Designing a minibinder against a nucleoside 2-deoxyribosyltransferase-like protein

How can a small helical protein cover a greasy surface while accommodating the charges scattered around it? That is the problem posed by this site on a nucleoside 2-deoxyribosyltransferase-like protein from unclassified Dolichocephalovirinae, where aromatic and aliphatic side chains lie among glutamates and arginines. All structures here are computed, and so is every verdict on whether binding rises, falls or holds.

Target sequence: MRRKTLHVTPPKRVERPEDDRRPSIFLAGTIDMGLSQDWQAIARRSLEGAASVIYNPRRPDWDSSWEQRLDNMEFREQVNWEMDMIQASDLVFIHFEGDSKSPITLGELYWMLATRPEQVVVSCAPQFWRRGNVEVMCDRIGVPLHTDLYDALDHLHSRL

Starting binder, 64 residues: MSSETEEEQKRKKRLLQLGFFFLQQLMKEFQEENDNDDNPEYYKILIKLFEAFAEVMQETLENM

Co-folded model of the target and the binder:
């Protein structure tokens, strides 16, 4: 009988339960203030039952009102949460949507390539504005780069 | 728990520093292009997120 996957969003900080051997997975990538395709929801449904915890930085309450309410401390808290949960996760899945700039996601990619290249799966749409940079960095480090979200999720599943 | 050598730590730090410098240059280009965009509030949020990210990364690198 499959155990349910814990879904964790900011500001919650949950570690993988000690008695759950399935890996925890961080979904890094394009959020685009909720305007982009909710690829995190696709990944979450794909990984249900296979992961112990899914850390998802895409908050359900993201909308345009955040543009005017947030101060620098709240942005730092979001970044600290992301860095802390990346550190806590067993694997990091990184996805770039084609219509996004995703500077934070690029930073998270470089972090993972420098520190934990064996624990990252990378997906990047062909239209991403800096796809060439992603390709070169992944190739230089020896990390496979996927073009299609579903192919990348298949590869992630092979790592579970 | 594995212990990294001093050389491995320095190499990781150098790679992160170079990646961070590259991201800062991209953000300057991004901000210049987006000064002509019709949706400036969207880019203001992205810049604030990146500024927070830069501050956190700078602190992390200083402690390595």
């Amino acid at each position: 009988m499959r155990r349910k996957t814990l879904h964790v969003t900011p500001p919650k900080r949950v570690e993988r339960p000690e008695d759950d051997r399935r890996p925890s997975i961080f979904l890094a990538g394009t959020i685009d203030m909720g305007l982009s395709q909710d690829w995190q929801a696709i990944a979450r449904r794909s990984l249900e039952g296979a992961a112990s915890v899914i850390y998802n930085p895409r908050r359900p309450d993201w909308d345009s009102s955040w543009e005017q309410r947030l101060d620098n401390m709240e942005f730092r808290e979001q970044v600290n949460w992301e860095m802390d949960m990346i550190q806590a996760s067993d694997l990091v899945f990184i996805h770039f949507e084609g219509d996004s700039k995703s500077p934070i996601t690029l930073g998270e990619l470089y972090w993972m390539l420098a520190t934990r290249p064996e624990q990252v799966v990378v997906s990047c749409a062909p239209q991403f504005w800096r796809r060439g940079n992603v390709e070169v960095m992944c190739d230089r480090i020896g990390v496979p780069l996927h073009t299609d979200l579903y192919d990348a999720l298949d590869h992630l599943h092979s790592r579970l | 728990m594995s212990s990294e050598t001093e050389e491995e730590q320095k190499r990781k730090k150098r790679l992160l520093q170079l990646g961070f410098f590259f991201l800062q240059q991209l953000m300057k280009e991004f901000q210049e292009e987006n000064d002509n965009d019709d949706n400036p509030e969207y880019y203001k949020i992205l810049i604030k997120l990146f500024e927070a990210f830069a501050e956190v990364m700078q602190e992390t690198l200083e402690n390595m």

The binder meets the target with two helices. Each mutant is built on, and compared with, the best design so far, called the current lead.

1. What is the predicted binding consequence of L26Q+E29F+Y42I? Decline. In the starting design, Leu26 packs against target Arg130, Glu29 forms a salt bridge with it, and Tyr42 hydrogen-bonds to target Asp32. The new side chains cannot preserve that salt bridge or hydrogen bond, but the mutant has no reliable pose, so the cause is uncertain. The starting design stays.

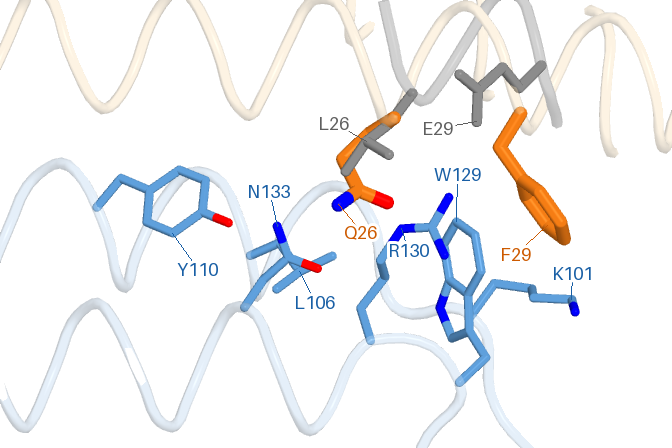
L26Q and E29F near target Trp129 and Arg130, with old side chains gray, new ones orange and target residues blue. These views use one predicted model apiece and draw its polar contacts as dashes; the text counts only contacts that most of the models share.

2. Does L49Q reduce the binder's predicted affinity? No, it raises it. Leu49, in the second helix, touches target Phe75 and Ile104. Glutamine keeps the Phe75 contact and hydrogen-bonds to target Glu67, suggesting that this spot rewards a polar tip. This mutant becomes the current lead.

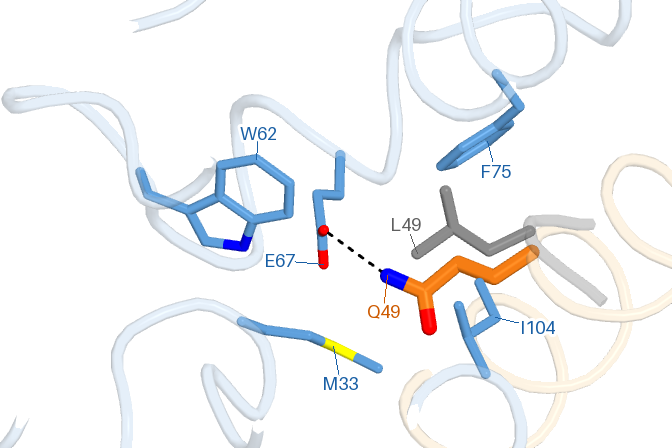
L49Q with target Glu67, Phe75 and Ile104.

3. Is the F53M mutant expected to bind more tightly or more loosely than the current lead? Neither; about as well. Phe53 lies against target Val79, Ile104 and Gly107. Methionine gives up Val79 while other contacts come and go, apparently an even trade, and Phe53 is retained.

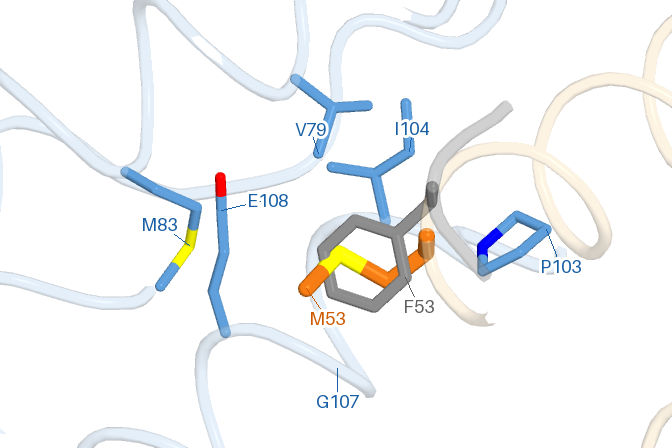
F53M with target Val79, Ile104 and Gly107.

4. Should L16P+L26F+M27A go forward? No; it is predicted to undermine binding severely. In the first helix, Leu16 rests on target Trp111 and Ala114, Leu26 grazes target Trp129, and Met27 meets target Pro103. The mutant yields no trustworthy pose. Proline may disrupt the helix, though its effect cannot be separated from the others.

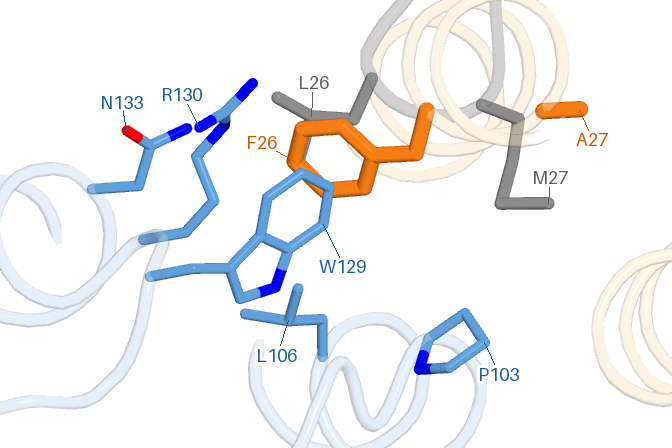
L26F and M27A near target Pro103, Leu106 and Trp129.

5. Is the F53Y mutant predicted to bind worse than the current lead? Yes, worse. Tyrosine keeps phenylalanine's contacts and adds a hydrogen bond to the backbone of target Gly107, but binder Gln49 loses its bond to target Glu67. Fitting the hydroxyl may displace neighboring side chains, and the substitution is dropped.

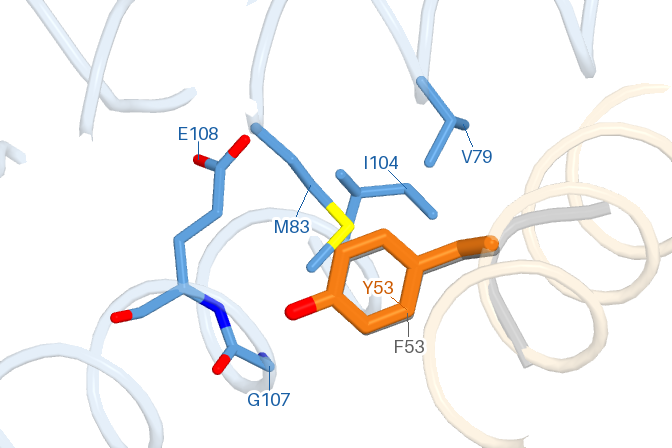
F53Y with target Val79, Ile104 and Gly107.

6. What effect is I45K predicted to have on binding? None. Lysine keeps the contacts of Ile45 with target Met33 and Gln68 but loses those with Ser64 and Glu67. Its long hydrocarbon stem may substitute adequately for isoleucine. The current lead stands.

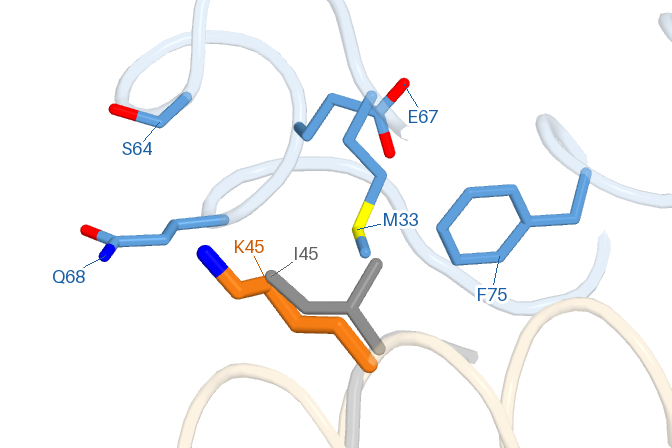
I45K with target Met33, Glu67 and Gln68.

7. Does L18A+N36A+M57F lower the computed affinity? No, it raises it, and all three substitutions are kept. Positions 18 and 36 have no steady target contact before or after. Met57 touches target Met83 and Trp111, whereas Phe57 touches just Trp111. Aromatic packing could help, but no mutant isolates it from the alanines, which may favor the helix.

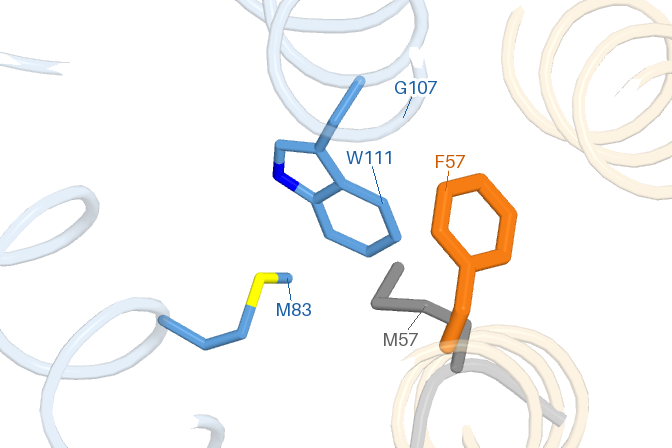
M57F with target Met83, Gly107 and Trp111.

8. Does the modelled F50A mutant bind more tightly or more loosely than the current lead? More tightly, so it takes over. Phe50 presses on target Pro103, which alanine only brushes. Binder Leu26 and Gln49 now reach that proline, and Leu15 reaches target Ile141. Removing the ring plausibly lets the helices settle differently, despite losses at binder Ala52 and Val56.

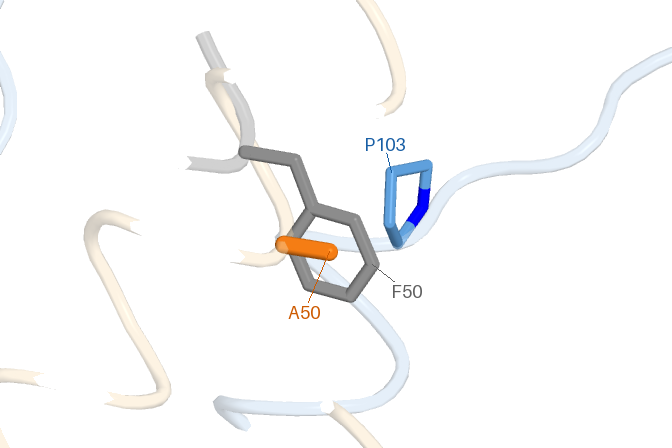
F50A beside target Pro103.

9. Should F30L+K48F+A52R be carried forward? No; predicted binding falls sharply. Phe30 spans target Lys101, Pro103 and Trp129, while leucine retains only Trp129. Phe48 sits more firmly on target Leu70 and Phe75 than lysine does. Arg52 exchanges alanine's contact with Phe75 for a glancing one with target Arg76. Lost packing and charge repulsion are both plausible causes.

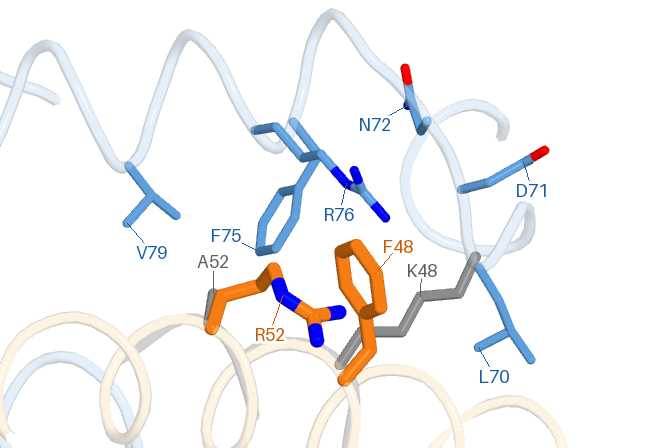
K48F and A52R near target Leu70, Phe75 and Arg76.

10. Is F53M, made on the current lead as it now stands, predicted to bind worse? No, better, and it is adopted. Methionine loses phenylalanine's contact with target Met83 but holds Val79, Ile104, Gly107 and Glu108, and binder Ala52 gains Val79. The same substitution was neutral earlier, so its flexibility probably pays only in the surroundings created by the intervening changes.

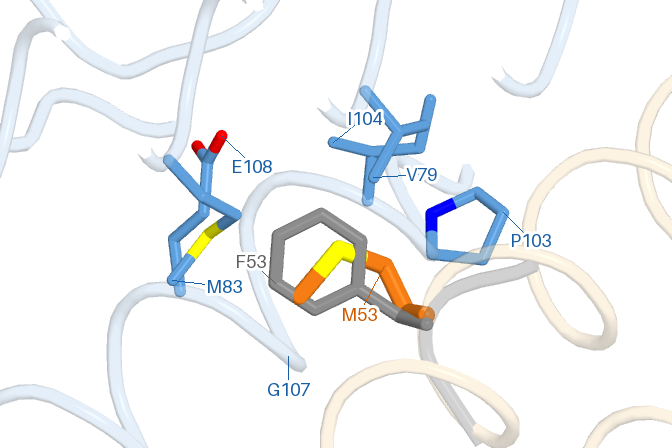
F53M with target Val79, Met83, Ile104 and Glu108.

11. What is the expected effect of K12M+E41R+K48W on binding? None. Met12 touches target Thr115 as lysine does. Arg41 keeps glutamate's contact with target Gln68 and adds backbone hydrogen bonds around it. Trp48 trades lysine's bond to the backbone of target Leu70 for packing on Asp71 and Asn72. Losses at binder Tyr42 and Ile45 may cancel the gains, and nothing is kept.

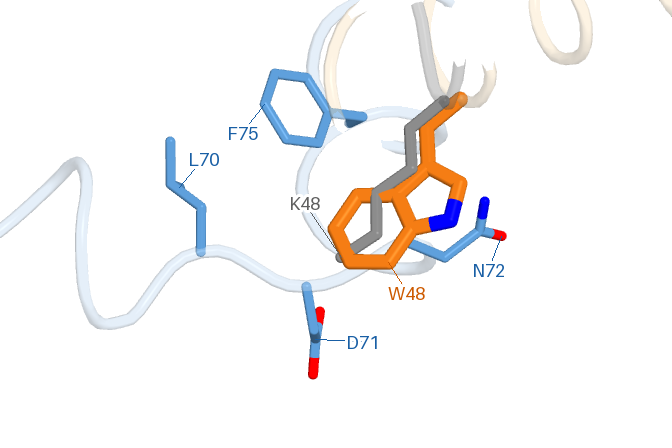
K48W with target Leu70, Asp71, Asn72 and Phe75.

12. Does F22L reduce predicted affinity? No, it leaves it about as is. Leucine retains the hold of Phe22 on target Leu106 and Tyr110 but no longer reaches Arg130 or Asn133, suggesting that the hydrophobic contacts matter more. Phe22 remains.

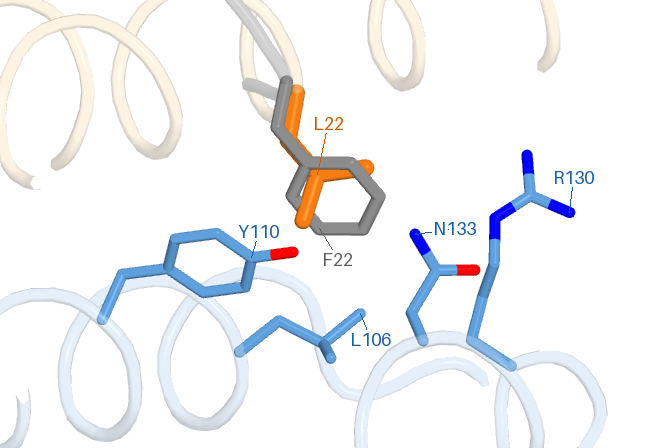
F22L with target Leu106, Tyr110, Arg130 and Asn133.

13. Is the L23D mutant computed to bind more tightly or more loosely? More loosely, so it is discarded. Leu23 covers target Gly107, whereas aspartate merely skims target Pro103. A short, charged side chain probably leaves this patch unfilled and is costly to strip of water.

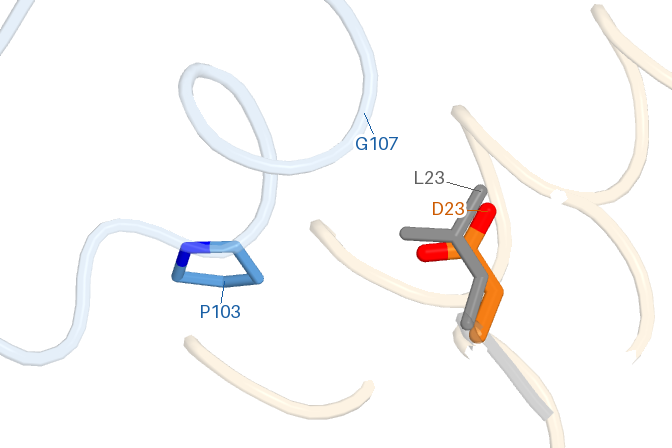
L23D with target Pro103 and Gly107.

14. Should E41R alone go forward? It is optional; predicted binding seems unaffected, and Glu41 stays. Arginine swaps glutamate's packing on target Gln68 for a salt bridge with target Asp71. Binder Lys48 loses its backbone hydrogen bond to target Leu70, which may offset the benefit.

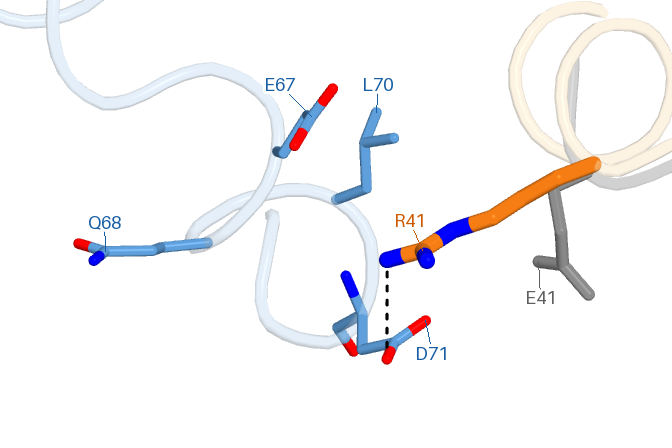
E41R with target Gln68, Leu70 and Asp71.

15. Is the F22L+E41R+K48W mutant expected to bind worse than the current lead? No, they are comparable. Leu22 again keeps target Leu106 and Tyr110, Arg41 bonds to the target backbone around Gln68, and Trp48 lies on target Asp71, Asn72 and Phe75. Binder Tyr42 and Ile45 both lose target Met33. Combining these tolerated substitutions brings no gain, and the current lead holds.

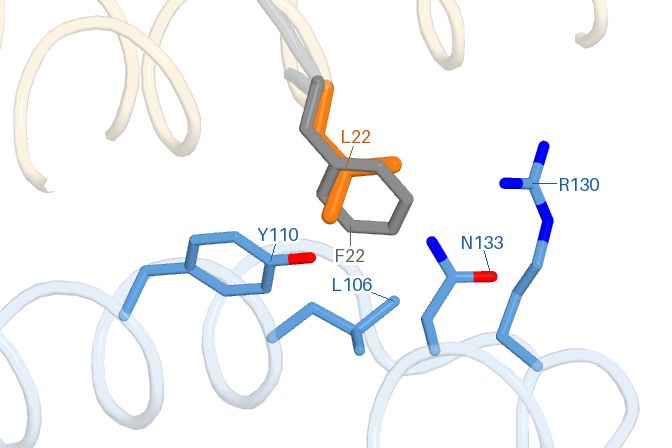
F22L with target Leu106 and Tyr110.

16. What is the predicted effect of T60E on binding? None. Near the end of the second helix, Thr60 scarcely reaches target Trp111. Glutamate lies against the ring but finds no charged partner, which may explain the lack of benefit. Thr60 is retained.

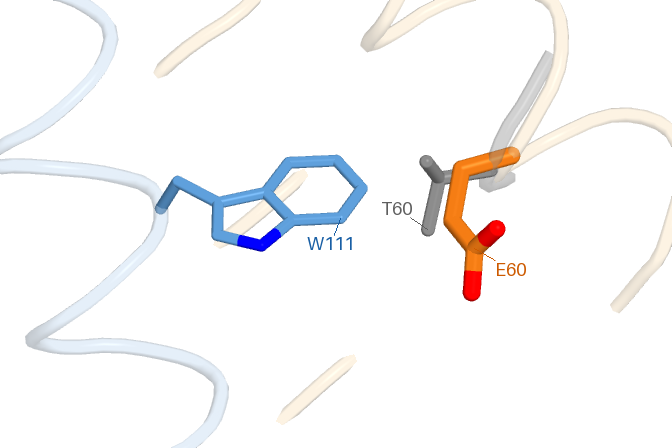
T60E beside target Trp111.

17. Does I45M weaken the modelled binding? No, it leaves it much the same. Ile45 touches target Met33, Glu67, Gln68 and Phe75, while methionine keeps only Glu67. The contacts do not explain why this costs so little, though lysine was also tolerated here. Ile45 stays.

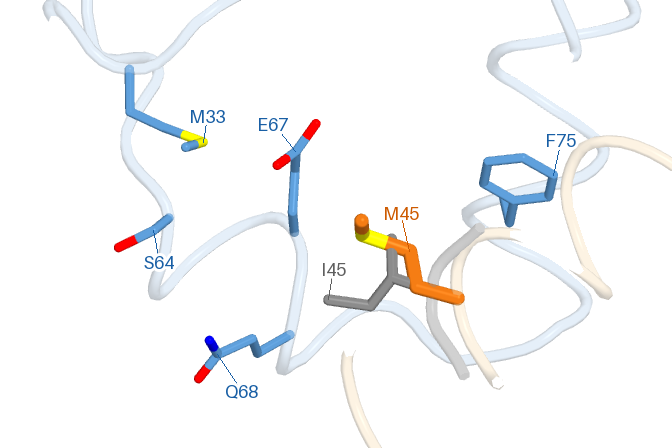
I45M with target Met33, Glu67, Gln68 and Phe75.

The best design is mutant 10, which carries L18A+N36A+L49Q+F50A+F53M+M57F. It has a confidently modelled interface and is predicted to bind far better than the starting design.

Final sequence: MSSETEEEQKRKKRLLQAGFFFLQQLMKEFQEENDADDNPEYYKILIKQAEAMAEVFQETLENM

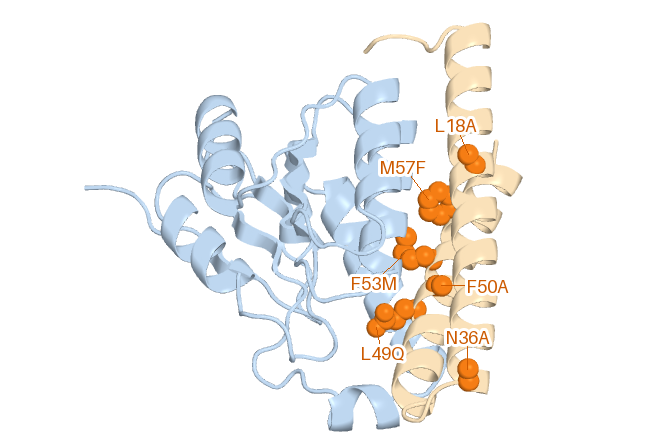
The final complex, with the target pale blue, the binder pale orange and side chains that differ from the start as orange spheres.

What, then, does this target want? The predictions favor a hydrophobic center with well-placed polar groups. On the binder's first helix, that means leucine at 23 over target Gly107 and phenylalanine or leucine at 22 against target Leu106 and Tyr110. Leu16, Leu26 and Phe30 supply further packing, and Glu29 pairs with target Arg130, although these were changed only in groups.

On the second helix, the predictions favor glutamine at 49 to bond with target Glu67, a small residue at 50 beside target Pro103 and, in that setting, methionine at 53. Binder Phe57 covers target Trp111, while Glu55 and Glu59 pair with target Arg76. Binder positions 41, 45 and 60 tolerate the changes tried, without gain.

The predictions argue against aspartate at 23 and tyrosine at 53, and less certainly against proline at 16 or a positive charge at 52 facing target Arg76. Extra contacts alone do not ensure better predicted binding, since a substitution can also rearrange its neighbors.